# Nanobody replacements against a stress-response A/B barrel protein

The target is a stress-response A/B barrel domain-containing protein from leotiomyceta.

Target sequence: MPITRVTLFKVPEEEHRQQLLAMYKTMAQDALKDGKPYIRSVRAGSTFDDQRRQGYTLAVVSEFDSVDDMNYYDNDCKAHANLKVVAKNVHQGVMMTFFESVTN

Starting nanobody, numbered sequentially along the chain: QVQLQESGGGLVQPGGSLRLSCAASGSIRGINFSGWYRQAPGKQRELVAAILNRDYTYYADSVKGRFTISRDNAKNTVYLQMNSLKPEDTAVYYCTADPNFDYYDYWGQGTQVTVSS

Co-folded model of the target and the binder:
């Protein structure tokens, strides 16, 4: 059963948002497990200016085949580690949650 | 609750070496981020080296090939070996940890490194 992951960042500076988005643009190709891509999909973008976004200016929706693959993403994936270095320097908050979709 | 304590700073001549230590007390539950920042007078704090996840290491371009970060899990200690030191490496060095990558950072108080002839 696929895992859907939603990640929201508070990144106030546009230059920093573009830096992170560039990394997400190629994440599904760059992230490797045993030499092979393993992330089903990654969609990312700057959020529209809406008061309900509560300062979360960048949103990412990613899909994994399993919780084990998502755990690899968090614990072992080099592409994700590179992104974490950048994110650590530029964000002011993160919210992450994941779930099995009841749709499709 | 985690407390971080740096040691190993001091005065050294250009070309010399120092080894910084960052000992953690308390329970560390994650391995996501441990690192060293530095701040020179009048400059912004910059990330110098980090260990992310199990064994991914990061180095700023200015220190690649000269600095090495390592971790001793038995002692709950992170080290920064600094070789071929230059005057521009002069700064206060801070160790930090974000074990769950949830941005609730723990910080040490800093240790001064001065590279001068």
């Amino acid at each position: 059963m696929p895992i859907t992951r939603v990640t929201l960042f508070k990144v106030p500076e546009e230059e920093h948002r573009q830096q992170l988005l560039a990394m997400y643009k190629t994440m599904a190709q760059d992230a490797l497990k045993d030499g092979k891509p393993y992330i089903r999909s990654v969609r990312a973008g700057s959020t529209f200016d809406d008061q309900r976004r509560q300062g979360y200016t960048l949103a990412v929706v990613s899909e994994f085949d399993s919780v084990d693959d998502m755990n690899y993403y968090d614990n072992d994936c080099k592409a994700h580690a590179n992104l974490k270095v950048v994110a650590k320097n530029v964000h002011q908050g993160v919210m992450m949650t994941f779930f099995e979709s009841v749709t499709n | 609750q985690v407390q971080l304590q740096e040691s190993g700073g001091g005065l050294v001549q250009p070309g010399g070496s120092l080894r910084l230590s960052c000992a953690a007390s308390g329970s560390i539950r994650g391995i996501n981020f441990s690192g060293w920042y530095r701040q020179a007078p009048g400059k912004q704090r910059e990330l110098v080296a980090a260990i992310l996840n199990r064994d991914y290491t990061y180095y700023a371009d200015s220190v690649k090939g000269r600095f090495t970060i390592s971790r001793d899990n038995a002692k709950n200690t992170v080290y920064l070996q600094m070789n071929s030191l230059k005057p521009e490496d002069t700064a206060v060095y801070y160790c930090t940890a974000d074990p769950n990558f949830d941005y609730y950072d723990y910080w040490g108080q800093g240790t001064q490194v001065t590279v001068s002839s």

All structures and binding outcomes here are computed predictions, and none has been measured in an assay.

## Step 1: F33L/R54N

F33L/R54N is a poorer predicted binder than the starting design, which remains the reference. Binder F33 in CDR1 lies against target K88, while R54 in CDR2 makes a backbone hydrogen bond to target N75 and a salt bridge to D76. Neutral asparagine cannot keep that bridge, but the variant has no reliable pose to inspect.

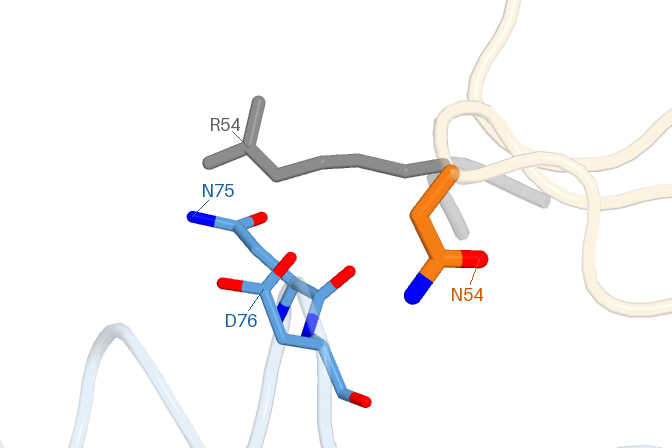
R54N overlaid on the reference pose near target N75 and D76, with the old side chain gray, the new one orange and target residues blue. Here and below, any dashes link polar atoms that lie close in one sampled model; some don't hold up in repeat predictions, and the text doesn't count them.

## Step 2: L52D/Y103N

With L52D/Y103N, the modelled interface deteriorates. Binder L52 rests on target K84 and V85, and Y103 in CDR3 meets target V94. The variant's placement is uncertain, but small polar groups probably suit these valines poorly.

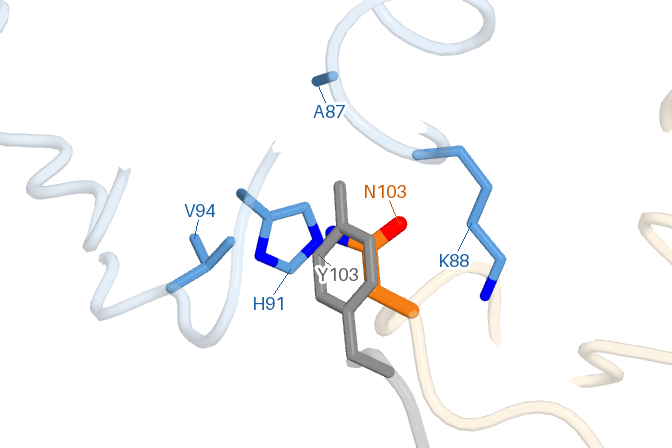
Y103N overlaid on the reference pose, with target A87, K88, H91 and V94.

## Step 3: N53G/D98L

N53G/D98L is computed to be unfavorable. Binder N53 contacts target N75 and hydrogen-bonds to K84, while binder D98 pairs with target K88. Neither new residue has a polar side chain to offer these lysines, which may be why no dependable pose emerges.

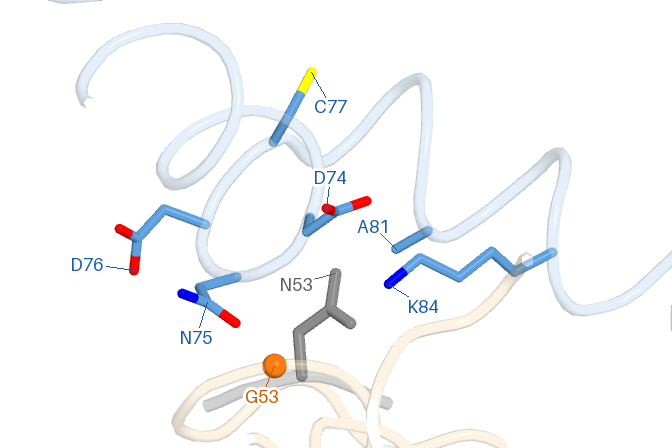
N53G beside target N75, D76 and K84.

## Step 4: R54K/F101R

R54K/F101R leaves predicted binding about the same, so the reference stays. Binder K54 preserves the salt bridge to target D76, but R101 only grazes target N75, where phenylalanine lay against K84 and K88. Binder D98 also loses its bridge to target K88. A new hydrogen bond from binder Y103 to target R5 may offset these losses.

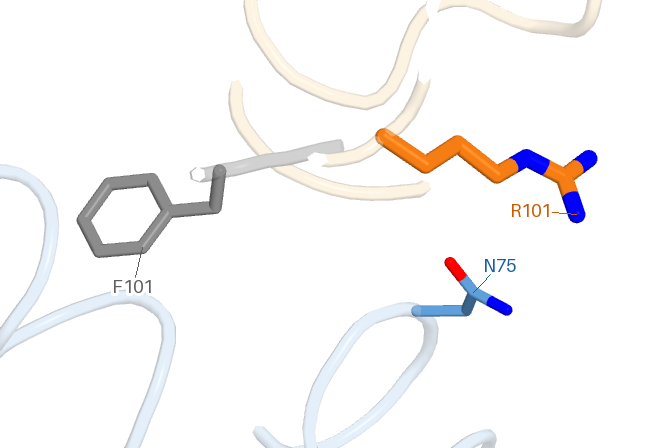
F101R near target N75, with the old binder overlaid on the new pose.

## Step 5: F33L/Y56S

F33L/Y56S gives a poorer predicted binder. Binder Y56 lies along target K78 and A81 and hydrogen-bonds to N82, a span probably beyond serine. With the F33 ring also gone and no trustworthy pose, neither replacement can be singled out.

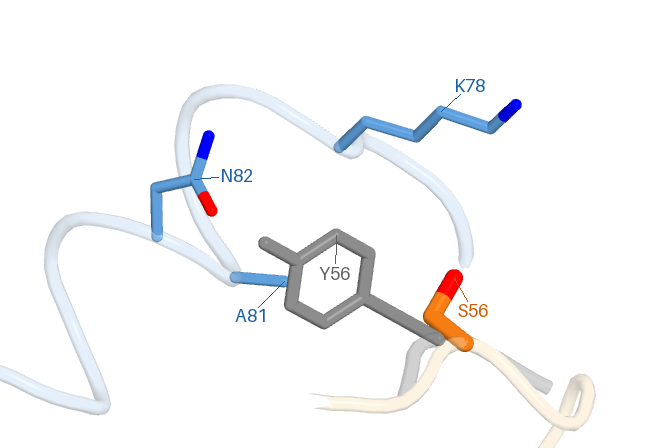
Y56S overlaid on the reference pose, with target K78, A81 and N82.

## Step 6: N53Y/R54S

The modelled interface deteriorates with N53Y/R54S. These CDR2 replacements remove the asparagine that bonds to target K84 and the arginine that pairs with target D76. Either loss could matter, and the variant cannot be placed reliably.

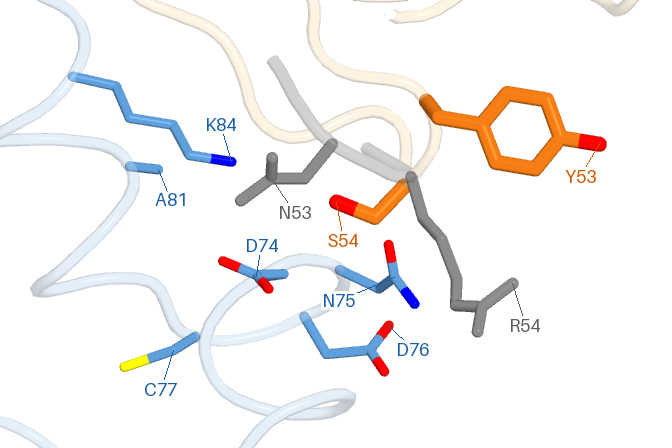
N53Y/R54S overlaid on the reference pose near target N75, D76 and K84.

## Step 7: Y58I/Y103W

Y58I/Y103W is a better predicted binder and becomes the reference. Where binder Y103 met target V94, W103 reaches F9, K84, A87 and V94, so the larger ring plausibly fills the space between helix and strands more fully. Binder I58 contacts target A81 and N82, whereas the tyrosine contacted V85.

The pose also shifts. Binder F33 gains target K84 and V85, and framework Y37 hydrogen-bonds to the V85 backbone, although binder Y56 loses its bond to target N82. The credit belongs to the pair of replacements.

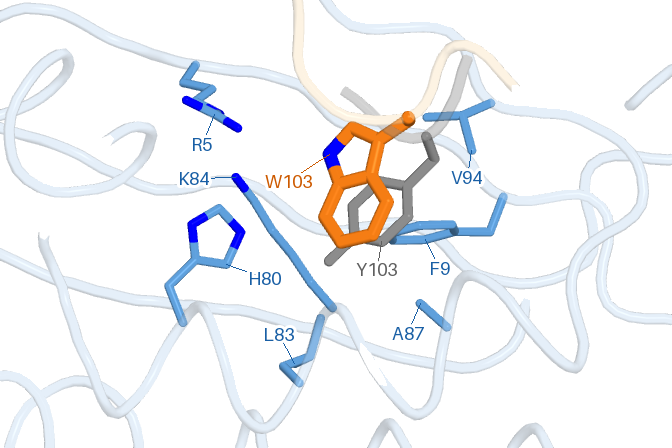
Y103W among target F9, K84, A87 and V94, with the old binder overlaid on the new pose.

## Step 8: F101G/D102S

F101G/D102S is computed to be favorable and is carried forward. Neither CDR3 position holds a steady target contact in the reference or the variant. Elsewhere, binder D98 regains its salt bridge to target K88, binder W103 takes over from W107 against that lysine, and binder I58 reaches target V85. The effect seems indirect, perhaps through a loop that settles more easily.

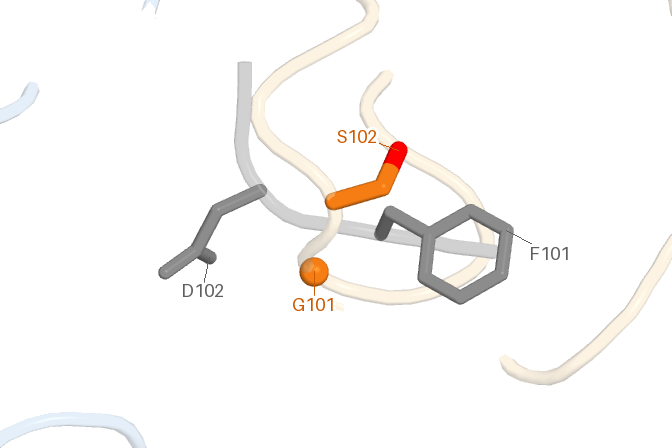
F101G/D102S with the old binder overlaid on the new pose and no target residue near enough to draw.

## Step 9: S34N/R54Y/D98E

The modelled interface improves with S34N/R54Y/D98E, making this the reference. Binder D98 paired with target K88, and the longer E98 bridges both K84 and K88. Binder Y54 gives up the salt bridge to target D76 and only brushes it, while position 34 has no steady contact before or after.

Binder F33, L52 and W103 gain target A81, D76 and H80, respectively. Glutamate's reach is an attractive explanation, though it is not tested alone.

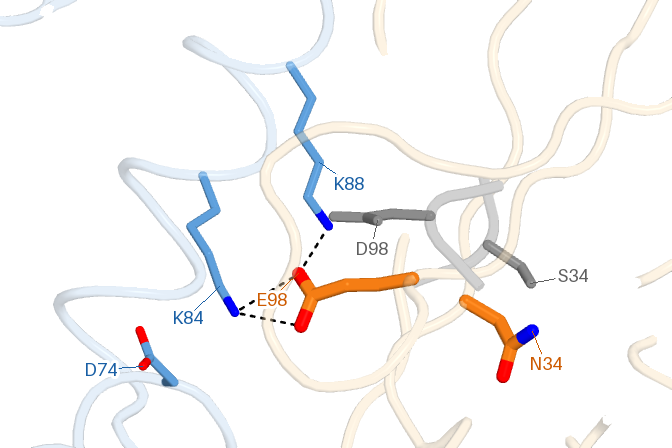
D98E and S34N with target D74, K84 and K88.

## Step 10: N100Y/S102T

N100Y/S102T is a much poorer predicted binder. Binder N100 and S102 only skim target N75 and K88, respectively, and the variant has no reliable pose. The contacts do not explain so large a loss.

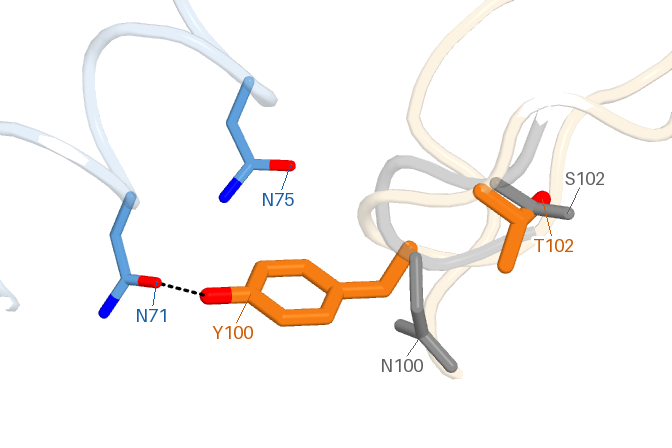
N100Y/S102T near target N71 and N75.

## Step 11: G30S/G101P

G30S/G101P is computed to be unfavorable. Binder position 30 has no steady contact either way, and P101 loses glycine's faint touch on target D74 and N75. Binder F33 trades target A81 for K88, and binder Y56 loses its bond to target N82. Replacing flexible glycines may constrain the loops.

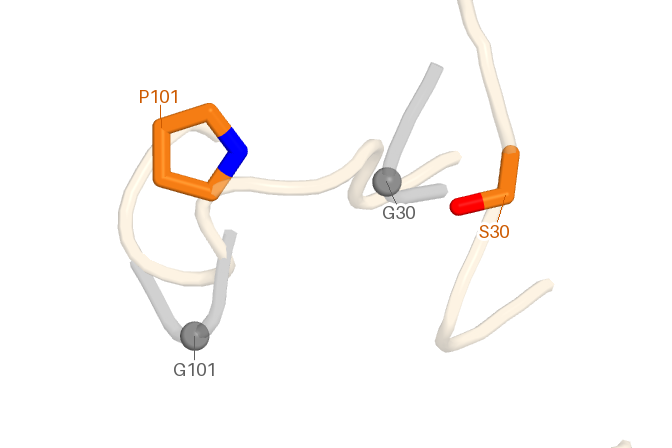
G30S/G101P with the old binder overlaid on the new pose and no target residue within drawing range.

## Step 12: L52V/Y56H/Y104F

With L52V/Y56H/Y104F, the modelled interface deteriorates sharply. In the reference, binder L52 contacts target D76, and binder Y56 engages target K78 and N82. Binder Y104 lies across target H91, G93 and V94, hydrogen-bonding to the V94 backbone. No convincing pose remains, possibly because valine and histidine are shorter and phenylalanine lacks the hydroxyl.

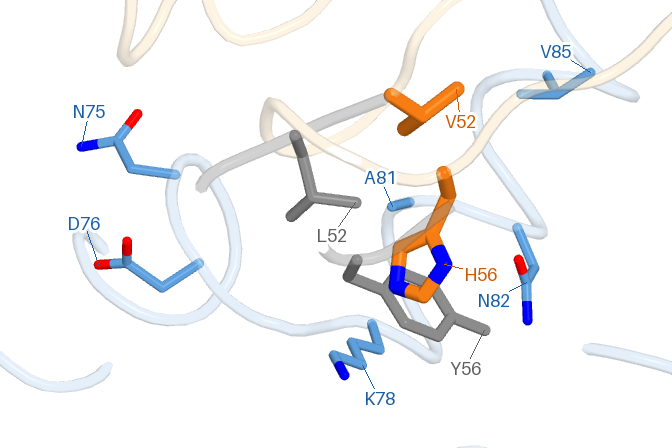
L52V and Y56H near target D76, K78, A81 and N82.

## Step 13: I58Y/E98D

I58Y/E98D, a return to the starting residues at both positions, is a far poorer predicted binder. Binder Y58 keeps target V85 but loses A81 and N82, and binder D98 reaches target K88 but not K84. The pose shifts, taking binder F33 off target A81, K84 and V85. This suggests that I58, E98 or both support the reference arrangement.

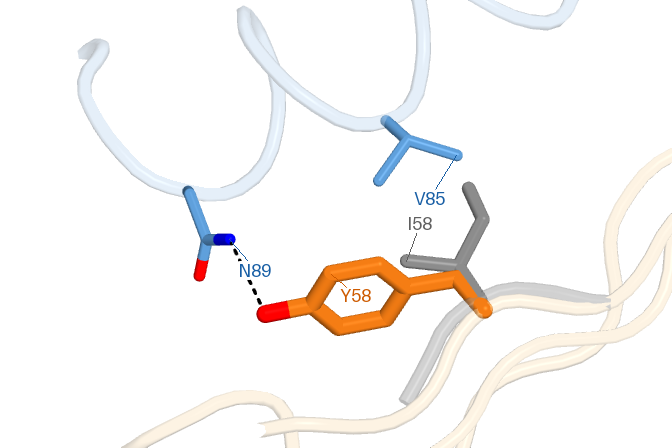
I58Y near target V85 and N89, with the old binder overlaid on the new pose.

## Step 14: Y54F/Y56H

Y54F/Y56H is computed to be strongly unfavorable. Binder F54 sits more firmly against target D76, but H56 merely grazes that residue and loses target K78 and N82. Framework Y37 also lets go of target V85 and N89. Every variant replacing Y56 fares worse, suggesting that its length and hydroxyl matter, though it never changes alone.

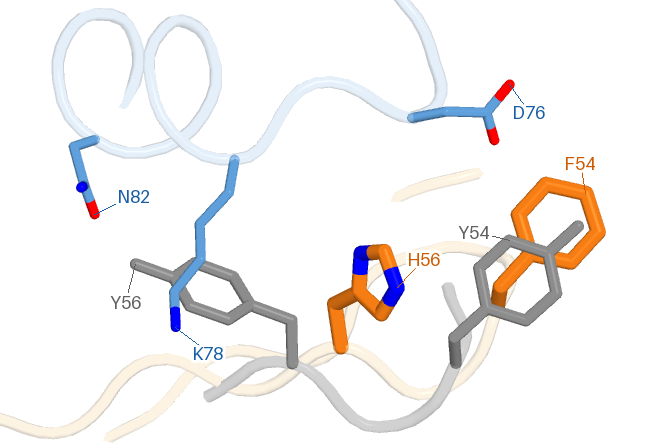
Y54F/Y56H with target D76, K78 and N82.

## Step 15: N53H/I58L/N100E

The modelled interface deteriorates greatly with N53H/I58L/N100E. Binder H53 loses asparagine's hydrogen bond to target D76, while position 100 remains marginal. Binder L58 only brushes target A81 and N82, and binder F33 loses its seat on the helix. Leucine matches isoleucine in size, so branching may matter here.

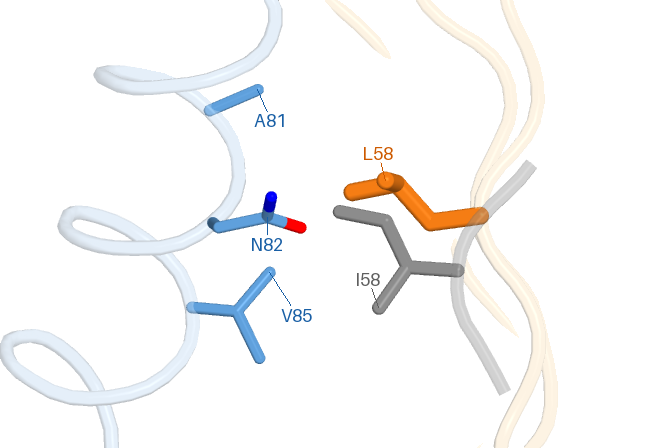
I58L beside target A81, N82 and V85.

## Step 16: N53D/Y104W/D105E

N53D/Y104W/D105E makes a much poorer predicted binder. Binder N53 bonds to target D76, which an aspartate would probably repel. The larger W104 and E105 could disturb the binder's hydrogen bond to target V94 and its salt bridge to target K88. Without a reliable pose, these remain inferences.

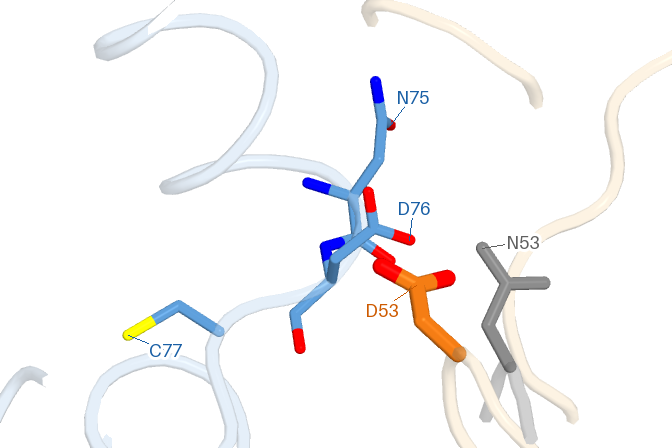
N53D overlaid on the reference pose, with target N75, D76 and C77.

## Step 17: A50L/N100G

A50L/N100G is computed to be highly unfavorable. Before and after, binder positions 50 and 100 scarcely reach target V85 and N75, respectively. Yet binder F33 loses target V85, and binder Y37 loses target V85 and N89. Leucine may crowd its neighbours, or glycine may loosen CDR3.

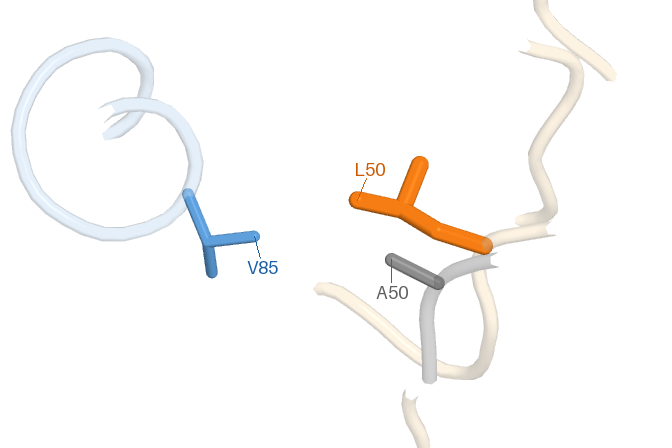
A50L next to target V85.

## Step 18: F33Y/G101R

F33Y/G101R is a far poorer predicted binder. Binder Y33 hydrogen-bonds to target K88 instead of covering A81, K84 and V85, while binder R101 just reaches target N71. Framework Y37 and R45 lose their hydrogen bonds to target V85 and N89. The added hydroxyl may suit this largely nonpolar patch poorly, though losing G101 could also contribute.

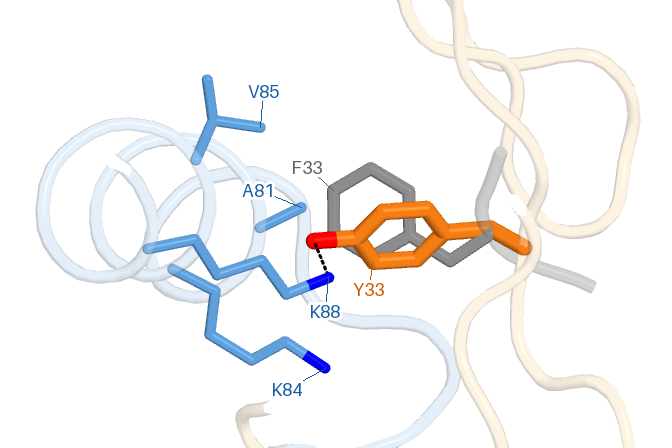
F33Y with target A81, K84, V85 and K88.

## The resulting design

The best design is the reference from step 9, which carries S34N/R54Y/Y58I/D98E/F101G/D102S/Y103W. It is a far better predicted binder than the start, with a confidently modelled interface.

Final sequence: QVQLQESGGGLVQPGGSLRLSCAASGSIRGINFNGWYRQAPGKQRELVAAILNYDYTIYADSVKGRFTISRDNAKNTVYLQMNSLKPEDTAVYYCTAEPNGSWYDYWGQGTQVTVSS

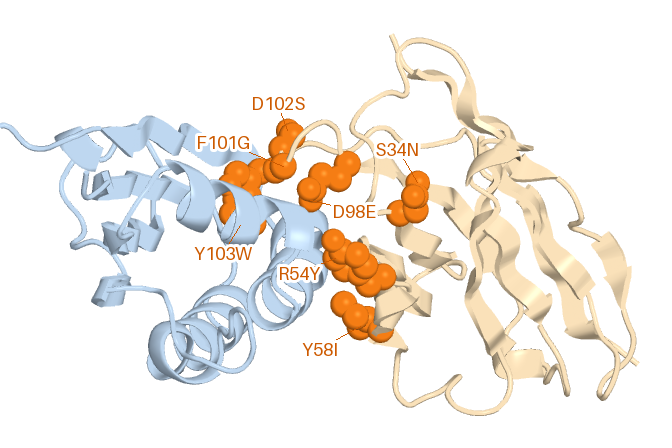
The final complex, with the target pale blue, the binder pale orange and side chains that differ from the start as orange spheres.

## What this target wants

The predictions favor nonpolar cover for the target helix around A81 and V85, supplied by binder F33, I58 and framework L47. They also favor large aromatics in CDR3, with W103 between that helix and target F9 and V94, and Y104 along target H91, G93 and V94.

Polar partners surround this core. The binder's acidic E98 pairs with target K84 and K88, and its D105 with K88. Binder N53 and Y56 hydrogen-bond to target D76 and N82, while framework Y37 and R45 bond to the target's V85 backbone and N89. A positive charge at binder position 54 appears dispensable.

Because the replacements come in groups, single-position preferences are inferred. On the binder, the predictions favor keeping N100, G101 and S102, and avoiding a shorter residue at 56, an acid at 53, added bulk at 50, and even conservative replacements of F33, I58 or Y104.